Biochemist: The target is a PglD N-terminal domain-containing protein from Gemmatimonadaceae.

Target sequence: MKAVKVAILGAGGFAREVWWALRDARAHQSALRFESVMFVDREARPEPLKGLPVRTIEDVPADVMLVCGIGGMTDVKERIILAALAGGCRFAPAIIADGVRVGPDVHLGDGTILCAGVIVTTDISIGTHVAINLDCTIGHDAVIGDFVTASPGCHISGCVSLGRGAFLGTGATVLEHICVGDYAVLGAGAVATKDIANFALALGVPATVKRMRNAAEQLHPLSNC

Starting minibinder: MSKLARLRAQRKKYLGIILDLLEDQADSEDANKLLKKAMKEVKKYNKLVKKQEKIEAKEEKKQ

Predicted starting complex, target first:
């Protein structure tokens, strides 16, 4: 009855979804389970959140691992995760919510979260600190880079490649054999029918590149929603 | 408090500053200077922590 003690980075909406995902989650190819022990925010709160204390990073004990509960664009999430790692924190092994199906020959990196309703088929590599949200599907031979975020309802077809830090908006679809570049954004409901360049913002059905993203936008892009 | 515990505490202090600046998405000249300074301090304490961990691991193995 071993459980990995976990502190959830963030105290917003996605953090509470991660809290929910952890309740009956399993580790990948392991008997380890998870126990949420706190949320981590900028300031401690006197009132609990979901029955757990809300503390600052300074108050996280050495035996507690982290999971990222920060929603929105991946560039802020990635910077925070990399800073925590540089500061000596550790992240939990991949977290598989109850009811998720994971097929054979699948790799899942540390810090990755598969939320409820996700189906991962076969011969798939998913990197570290990836968030695959509710009801996403991932086809055979897909390669998903580190820090990728797939919003709810995404369908990733076979032989797709998603680059580091790519972001898929709610309900986006990526057709078979397509490459979505590093830090590219595929907008909500978009259908990628051709490769999408690194840092591109692509929208629509079929998705077309509307512009290239820059450093300031990567800090403030779609997360204000 | 042990030497290792003090070094780890200092590292976490500067980590807290970094995380606050990143979550605020602060992008002023002053904020960027503070972020750079805090990152430099975390690197410094990482080296000190690793050195101290090796010292204590060697001492433990002698027993």
């Amino acid at each position: 009855m071993k459980a990995v003690k976990v502190a959830i980075l963030g105290a917003g909406g996605f953090a509470r979804e991660v809290w929910w995902a952890l309740r009956d989650a399993r580790a990948h190819q392991s008997a380890l389970r998870f126990e949420s022990v706190m949320f981590v925010d900028r300031e401690a709160r006197p009132e609990p959140l979901k029955g757990l204390p809300v503390r600052t990073i300074e108050d996280v004990p050495a035996d507690v691992m982290l999971v990222c509960g920060i929603g929105g664009m991946t560039d802020v999430k990635e910077r925070i995760i990399l800073a925590a790692l540089a500061g000596g924190c550790r992240f939990a092994p991949a977290i598989i919510a109850d009811g998720v199906r994971v097929g054979p020959d699948v790799h899942l990196g540390d810090g990755t979260i598969l939320c409820a309703g996700v189906i991962v088929t076969t011969d798939i590599s998913i990197g570290t600190h990836v968030a695959i949200n509710l009801d996403c599907t991932i086809g055979h031979d897909a390669v998903i880079g580190d820090f990728v975020t797939a919003s709810p309802g995404c369908h990733i077809s076979g032989c797709v490649s998603l680059g580091r830090g790519a972001f898929l908006g709610t309900g986006a679809t990526v057709l078979e054999h397509i490459c979505v570049g590093d830090y590219a954004v595929l907008g909500a409901g978009a259908v990628a029918t051709k490769d999408i360049a690194n840092f591109a913002l692509a929208l629509g059905v079929p998705a077309t590149v509307k512009r290239m993203r820059n450093a300031a936008e990567q800090l403030h892009p779609l997360s204000n929603c | 408090m042990s030497k290792l515990a003090r070094l780890r505490a200092q590292r976490k202090k500067y980590l807290g500053i970094i995380l606050d600046l990143l979550e605020d998405q602060a992008d002023s000249e002053d904020a960027n200077k503070l972020l750079k300074k805090a990152m430099k301090e975390v690197k410094k304490y990482n080296k000190l922590v690793k050195k101290q961990e090796k010292i204590e691991a060697k001492e433990e193995k002698k027993q």

Structural biologist: Every structure and binding outcome here comes from computation, not from experimental measurement.

Biochemist: The first trial is L15→Y, in the binder's first helix, where leucine rests against target I57, A83 and A84. Does the variant bind better or worse than the starting design?

Structural biologist: Far worse, in the prediction. The model cannot place it on the target with confidence. Tyrosine is probably too bulky for a spot that leucine fills closely, so the starting design remains the current lead.

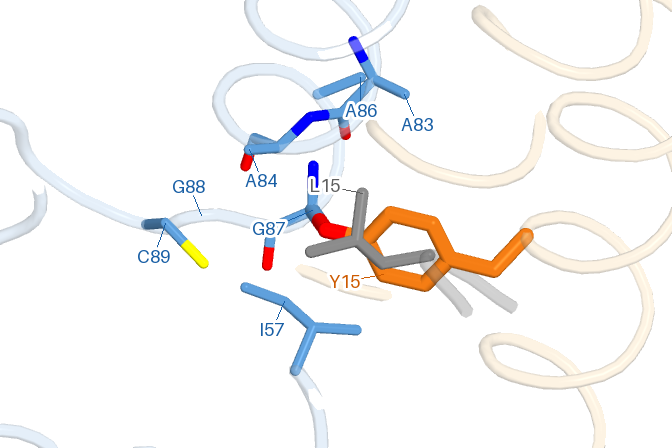
L15→Y near target I57, A83 and A84, with the old side chain gray, the new one orange and target residues blue. In every panel, a dashed line is a polar contact in that particular model; a bond that most other predictions lack is treated as absent in the text.

Biochemist: Binder L22, further along that helix, lies against target R79 and I80. Should L22→W go into an affinity-maturation round?

Structural biologist: No, it seems to undermine predicted binding severely. No reliable complex emerges, perhaps because the large indole cannot fit between the two helices.

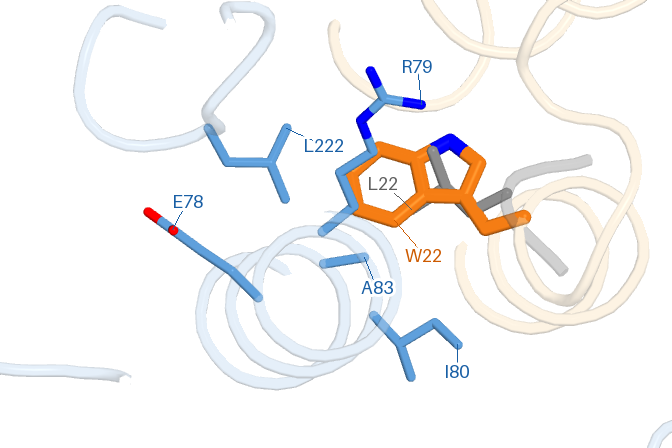
L22→W near target R79, I80 and A83.

Biochemist: Binder R11 touches target G87 and hydrogen-bonds to its backbone, while Q25, in the binder's loop, contacts target V76. Are R11→Y and Q25→Y together likely to hurt the interaction?

Structural biologist: Yes, they are predicted to hurt it badly, leaving the binding mode uncertain. Losing arginine's hydrogen bond could matter, but either tyrosine might be responsible.

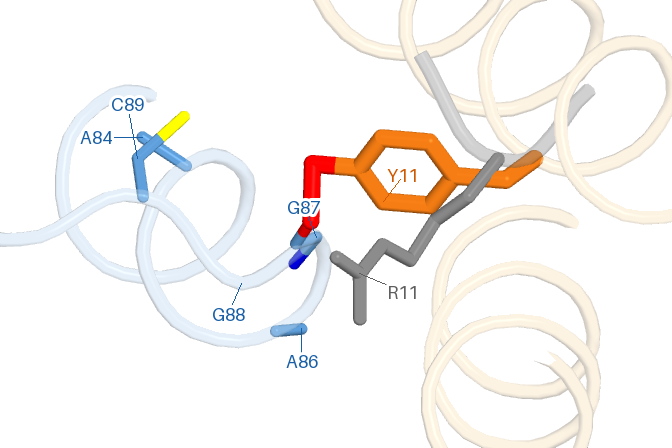
R11→Y near target A86, G87 and G88.

Biochemist: Binder L19 sits against target I57 and I80. Can L19→N be regarded as beneficial?

Structural biologist: No, it is computed to be strongly detrimental, with no dependable docking. Two isoleucines offer an amide no side-chain hydrogen-bond partners, so burying asparagine there is probably costly.

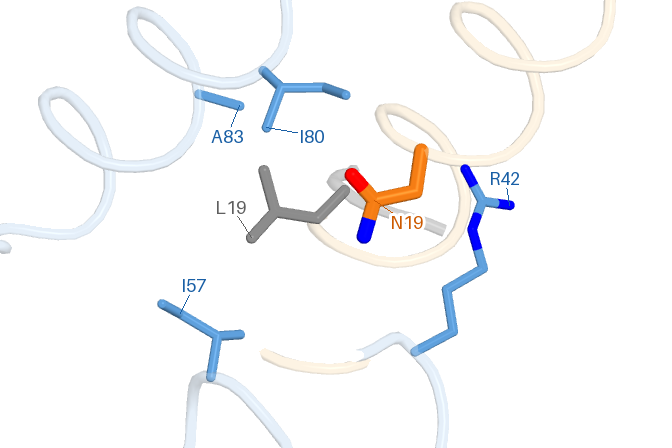
L19→N near target I57 and I80.

Biochemist: Back to binder L22, beside target R79 and I80. Does L22→E reduce binding?

Structural biologist: Yes, predicted binding falls sharply, and the model settles on no clear arrangement. A salt bridge to R79 might look attractive, but this position seems to need nonpolar contact with I80 and the arginine's carbon chain.

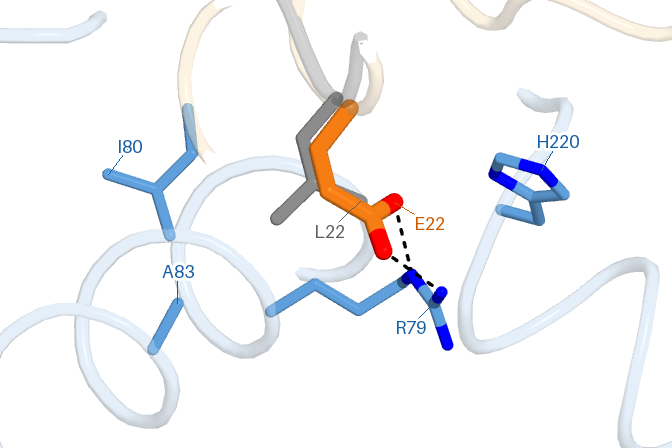
L22→E near target R79 and I80.

Biochemist: Assume R11→W and L19→V are introduced, replacing the binder's arginine at target G87 and its leucine against I57 and I80. Is binding predicted to drop?

Structural biologist: Yes, steeply, and the binder's placement becomes unreliable. Tryptophan may not reproduce the backbone hydrogen bond, and valine may be too short to reach both isoleucines. This pair cannot separate those effects.

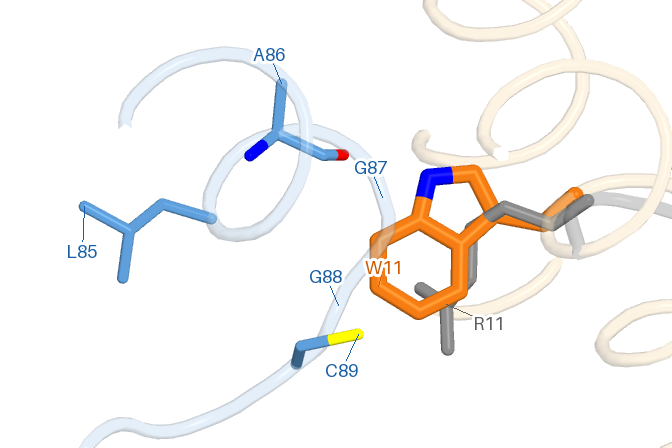
R11→W near target A86, G87 and G88, with the variant laid onto the earlier design's pose.

Biochemist: What about L15→F, at the binder's contact with target I57, A83 and A84? Better or worse than the current lead?

Structural biologist: Predicted binding is much worse, without a trustworthy complex. Phenylalanine lacks tyrosine's hydroxyl and fares poorly too, which suggests that the ring itself is the problem.

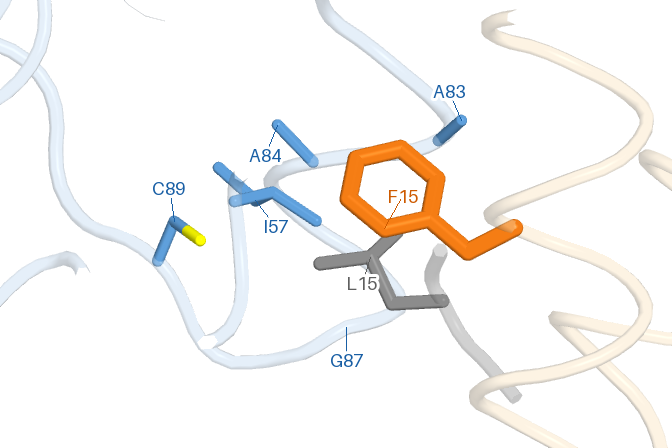
L15→F near target I57, A83 and A84.

Biochemist: Binder E23, in the first helix, lies close to the like charge of target D41. Does E23→D belong in a maturation round?

Structural biologist: No, it appears very damaging to modelled binding, and no convincing fit is found. Aspartate keeps the negative charge, offers less nonpolar surface and favors helices less, any of which could contribute.

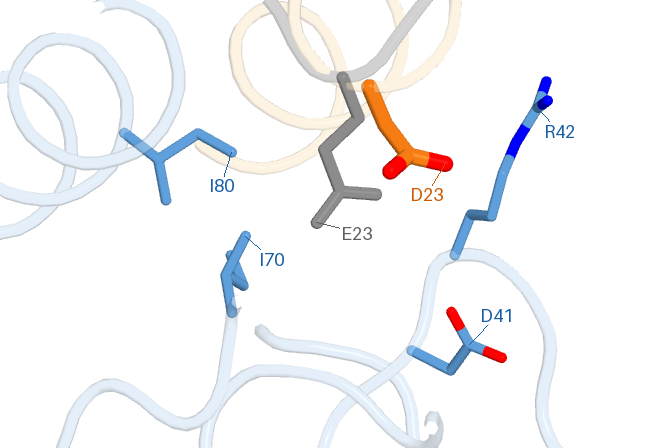
E23→D near target D41, R42 and I80.

Biochemist: Binder K12 leans on target E58 and hydrogen-bonds to the backbone of V60. Would K12→P harm the interaction?

Structural biologist: Yes, the predicted harm is large, and the docking is unresolved. Proline cannot donate that hydrogen bond, and it probably distorts the first helix as well.

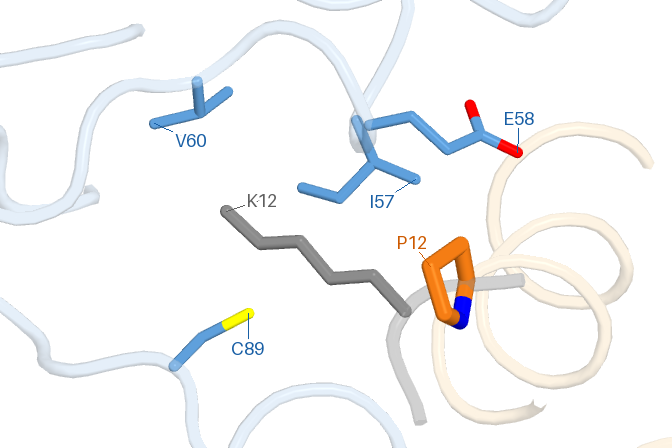
K12→P near target E58 and V60.

Biochemist: Binder I18, also in the first helix, only grazes target A83. Is I18→F beneficial?

Structural biologist: No, it is predicted to be about neutral. F18 makes fuller contact with A83. Binder M39 also gains contact with A83, V42 with target A86, and L22 with target V76, which Q25 no longer touches. There seems to be room for a ring, but the extra contacts bring no clear gain, so I18 stays.

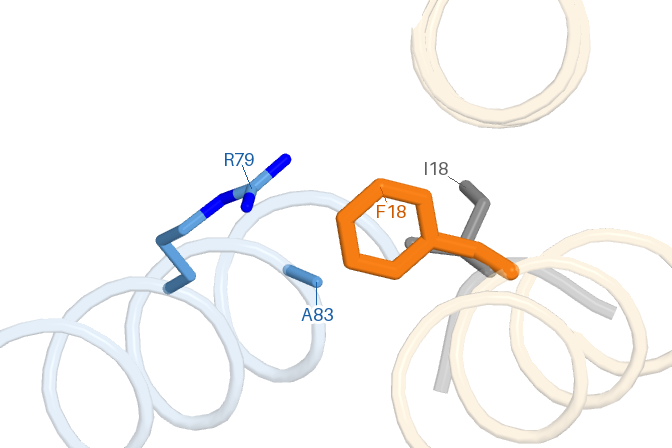
I18→F near target R79 and A83.

Biochemist: Binder G16, midway along that helix, has only a glancing contact with target I57. Does G16→H weaken binding?

Structural biologist: No, it increases predicted binding. H16 nestles against target T56, I57 and E58, and hydrogen-bonds to E58 and the backbone of R42. It apparently fills space that glycine leaves empty while satisfying nearby polar groups, and replacing glycine may also steady the helix. This variant becomes the current lead.

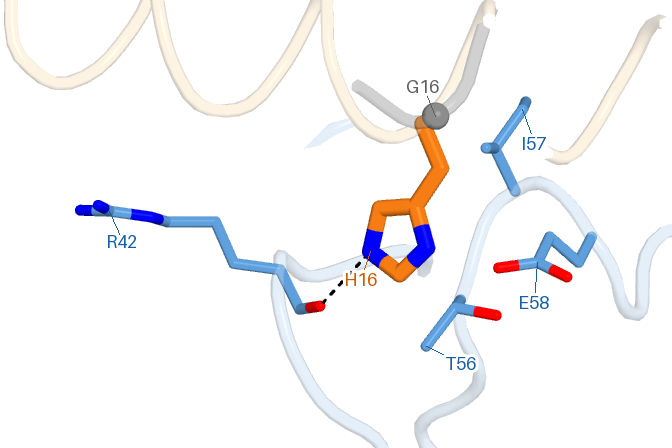
G16→H near target R42, T56, I57 and E58.

Biochemist: Suppose we add K12→R and L22→I. Binder K12 contacts target E58 and the V60 backbone, and L22 meets R79 and I80. Is binding expected to fall?

Structural biologist: No, it is predicted to rise. R12 hydrogen-bonds to the backbones of both I57 and V60, and lies along I57, E58 and V60, while I22 keeps leucine's partners. Arginine's multiple donors offer a plausible explanation, though neither edit is tested alone. Both join H16 in the current lead.

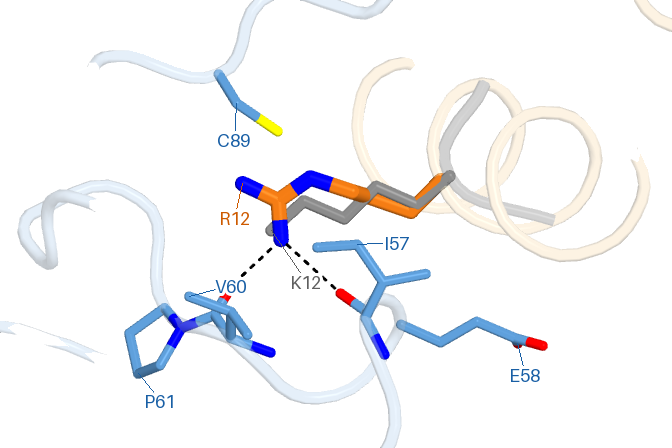
K12→R near target I57, E58 and V60.

Biochemist: Binder I18 just brushes target A83, and D20, on the same helix, forms a salt bridge with target R42. Is a variant with I18→Y and D20→P better or worse?

Structural biologist: Far worse by the prediction, which yields no credible complex. Proline removes the salt bridge and may kink the helix. Since phenylalanine is tolerated at 18, I suspect proline more, but tyrosine's hydroxyl could also contribute.

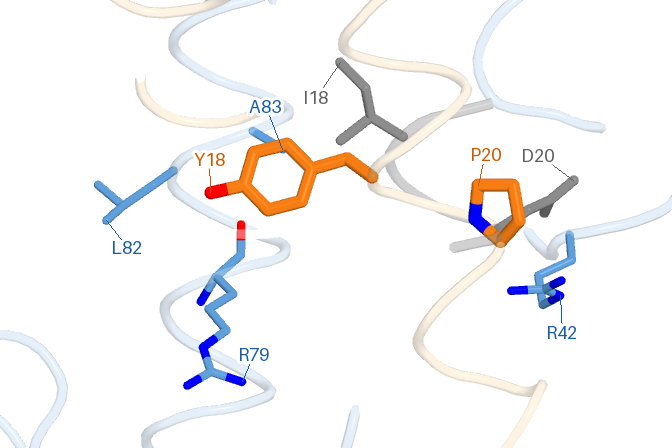
I18→Y and D20→P near target R42, R79 and A83.

Biochemist: In the current lead, binder E23 touches target R42 and I80. Should E23→I go forward for maturation?

Structural biologist: Yes, it seems to boost predicted binding. I23 touches the same two residues, so the gain probably comes from chemistry: a nonpolar side chain suits I80 and removes a negative charge from the neighborhood of target D41. That also fits aspartate's poor showing. The current lead now includes I23.

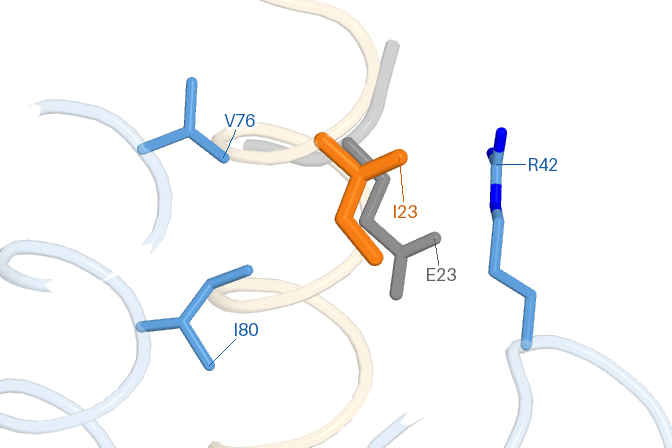
E23→I near target R42, V76 and I80.

Biochemist: Binder R12 hydrogen-bonds to the target's I57 and V60 backbones, and I22 contacts R79 and I80. Are R12→H and I22→L likely to hurt?

Structural biologist: Yes, predicted binding suffers greatly. H12 touches only E58, with both hydrogen bonds gone. L22 retains its partners, but binder I23 loses contact with I80. Histidine's shorter reach is the likelier cause, since leucine serves at 22 in earlier leads, though the edits are not separated.

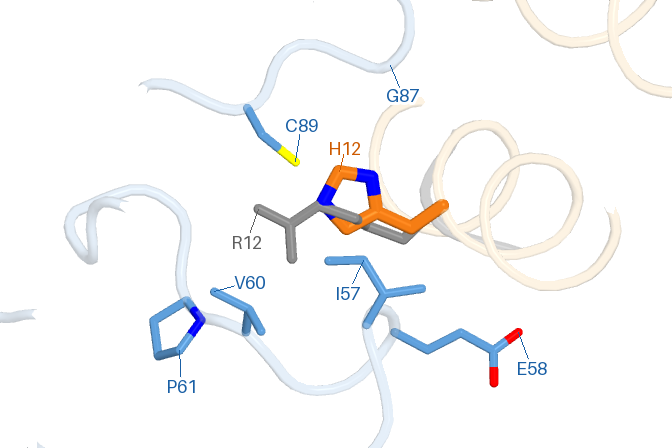
R12→H near target I57, E58 and V60.

Biochemist: Binder R11 bonds to the backbone of target G87, and nearby K13 hardly reaches target E58. Can R11→K with K13→Q be considered helpful?

Structural biologist: No, the pair is computed to be highly detrimental. Yet K11 keeps the hydrogen bond and contact with G87, and Q13 sits more closely against E58. The contacts do not explain this loss, and neither edit can be singled out.

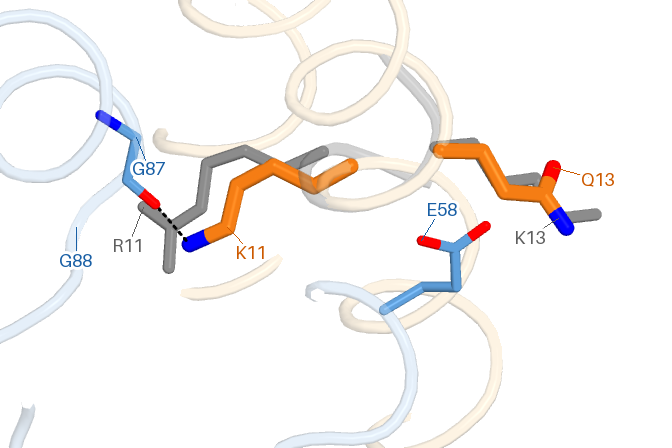
R11→K and K13→Q near target E58, G87 and G88.

Biochemist: Binder L15 still rests on target I57, A83 and A84. Does L15→E lower binding?

Structural biologist: Yes, it greatly reduces predicted binding, and the model loses confidence in where the binder sits. Burying a carboxylate on this nonpolar patch would probably cost its hydration with little in return.

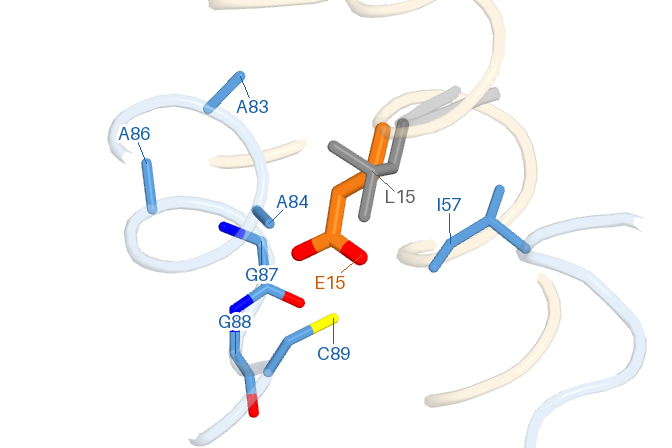
L15→E near target I57, A83 and A84, with the variant laid onto the earlier design's pose.

Biochemist: Assume L15→F is introduced into the current lead, at that same I57, A83 and A84 patch. Is binding predicted to drop?

Structural biologist: Yes, heavily, again without a well-defined complex. The gains elsewhere do not rescue it, which suggests that the site needs leucine's size and shape as well as its nonpolar character.

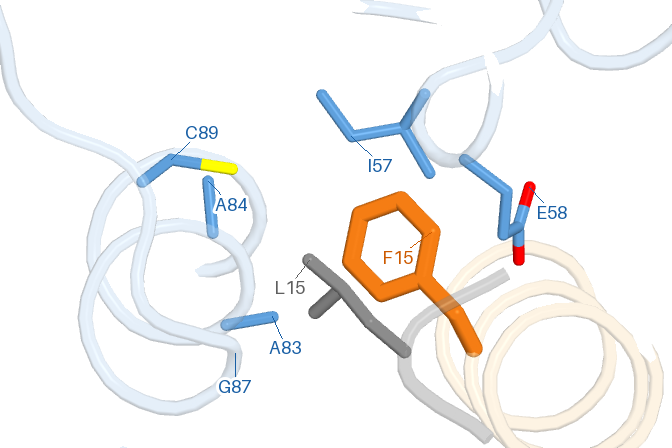
L15→F near target I57, A83, A84 and G87.

Biochemist: Which design comes out best overall?

Structural biologist: The one carrying K12→R, G16→H, L22→I and E23→I. Its predicted binding is far better than that of the start, and its interface is modelled with confidence.

Final sequence: MSKLARLRAQRRKYLHIILDLIIDQADSEDANKLLKKAMKEVKKYNKLVKKQEKIEAKEEKKQ

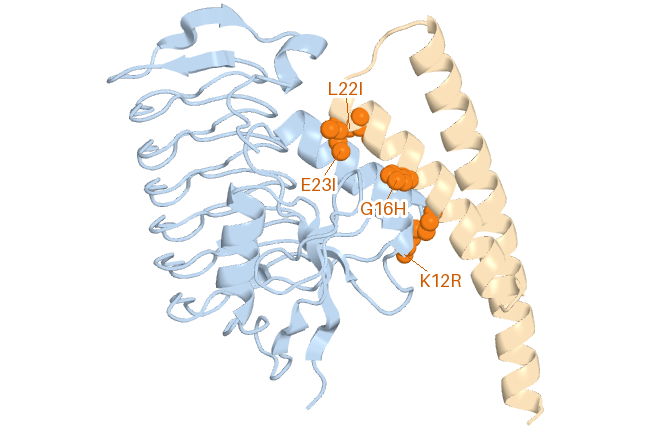
The final complex, with the target pale blue, the binder pale orange and side chains that differ from the start as orange spheres.

Biochemist: So what does this target want from a binder?

Structural biologist: The predictions favor a helix presenting aliphatic side chains to target I57, I80, A83 and A84. That means leucine at binder positions 15 and 19, isoleucine or leucine at 22, and isoleucine rather than an acid at 23.

Around that core, they favor hydrogen bonds to the target's backbone: binder R12 to I57 and V60, H16 to R42, and R11 to G87. H16 also bonds to the target's E58. The best model additionally has binder D20 and D24 forming salt bridges with target R42, and N46, on the second helix, bonding to the A86 backbone, though none of those three is tested alone.

They disfavor aromatic rings at 15 and 22, polar or charged replacements at 15, 19 and 22, and proline within the binding helix. Every variant that replaces R11 also fares poorly, although always alongside another edit. Extra contact is not enough by itself, as F18 shows: the predictions reward side chains that match both the space and the chemistry the target offers.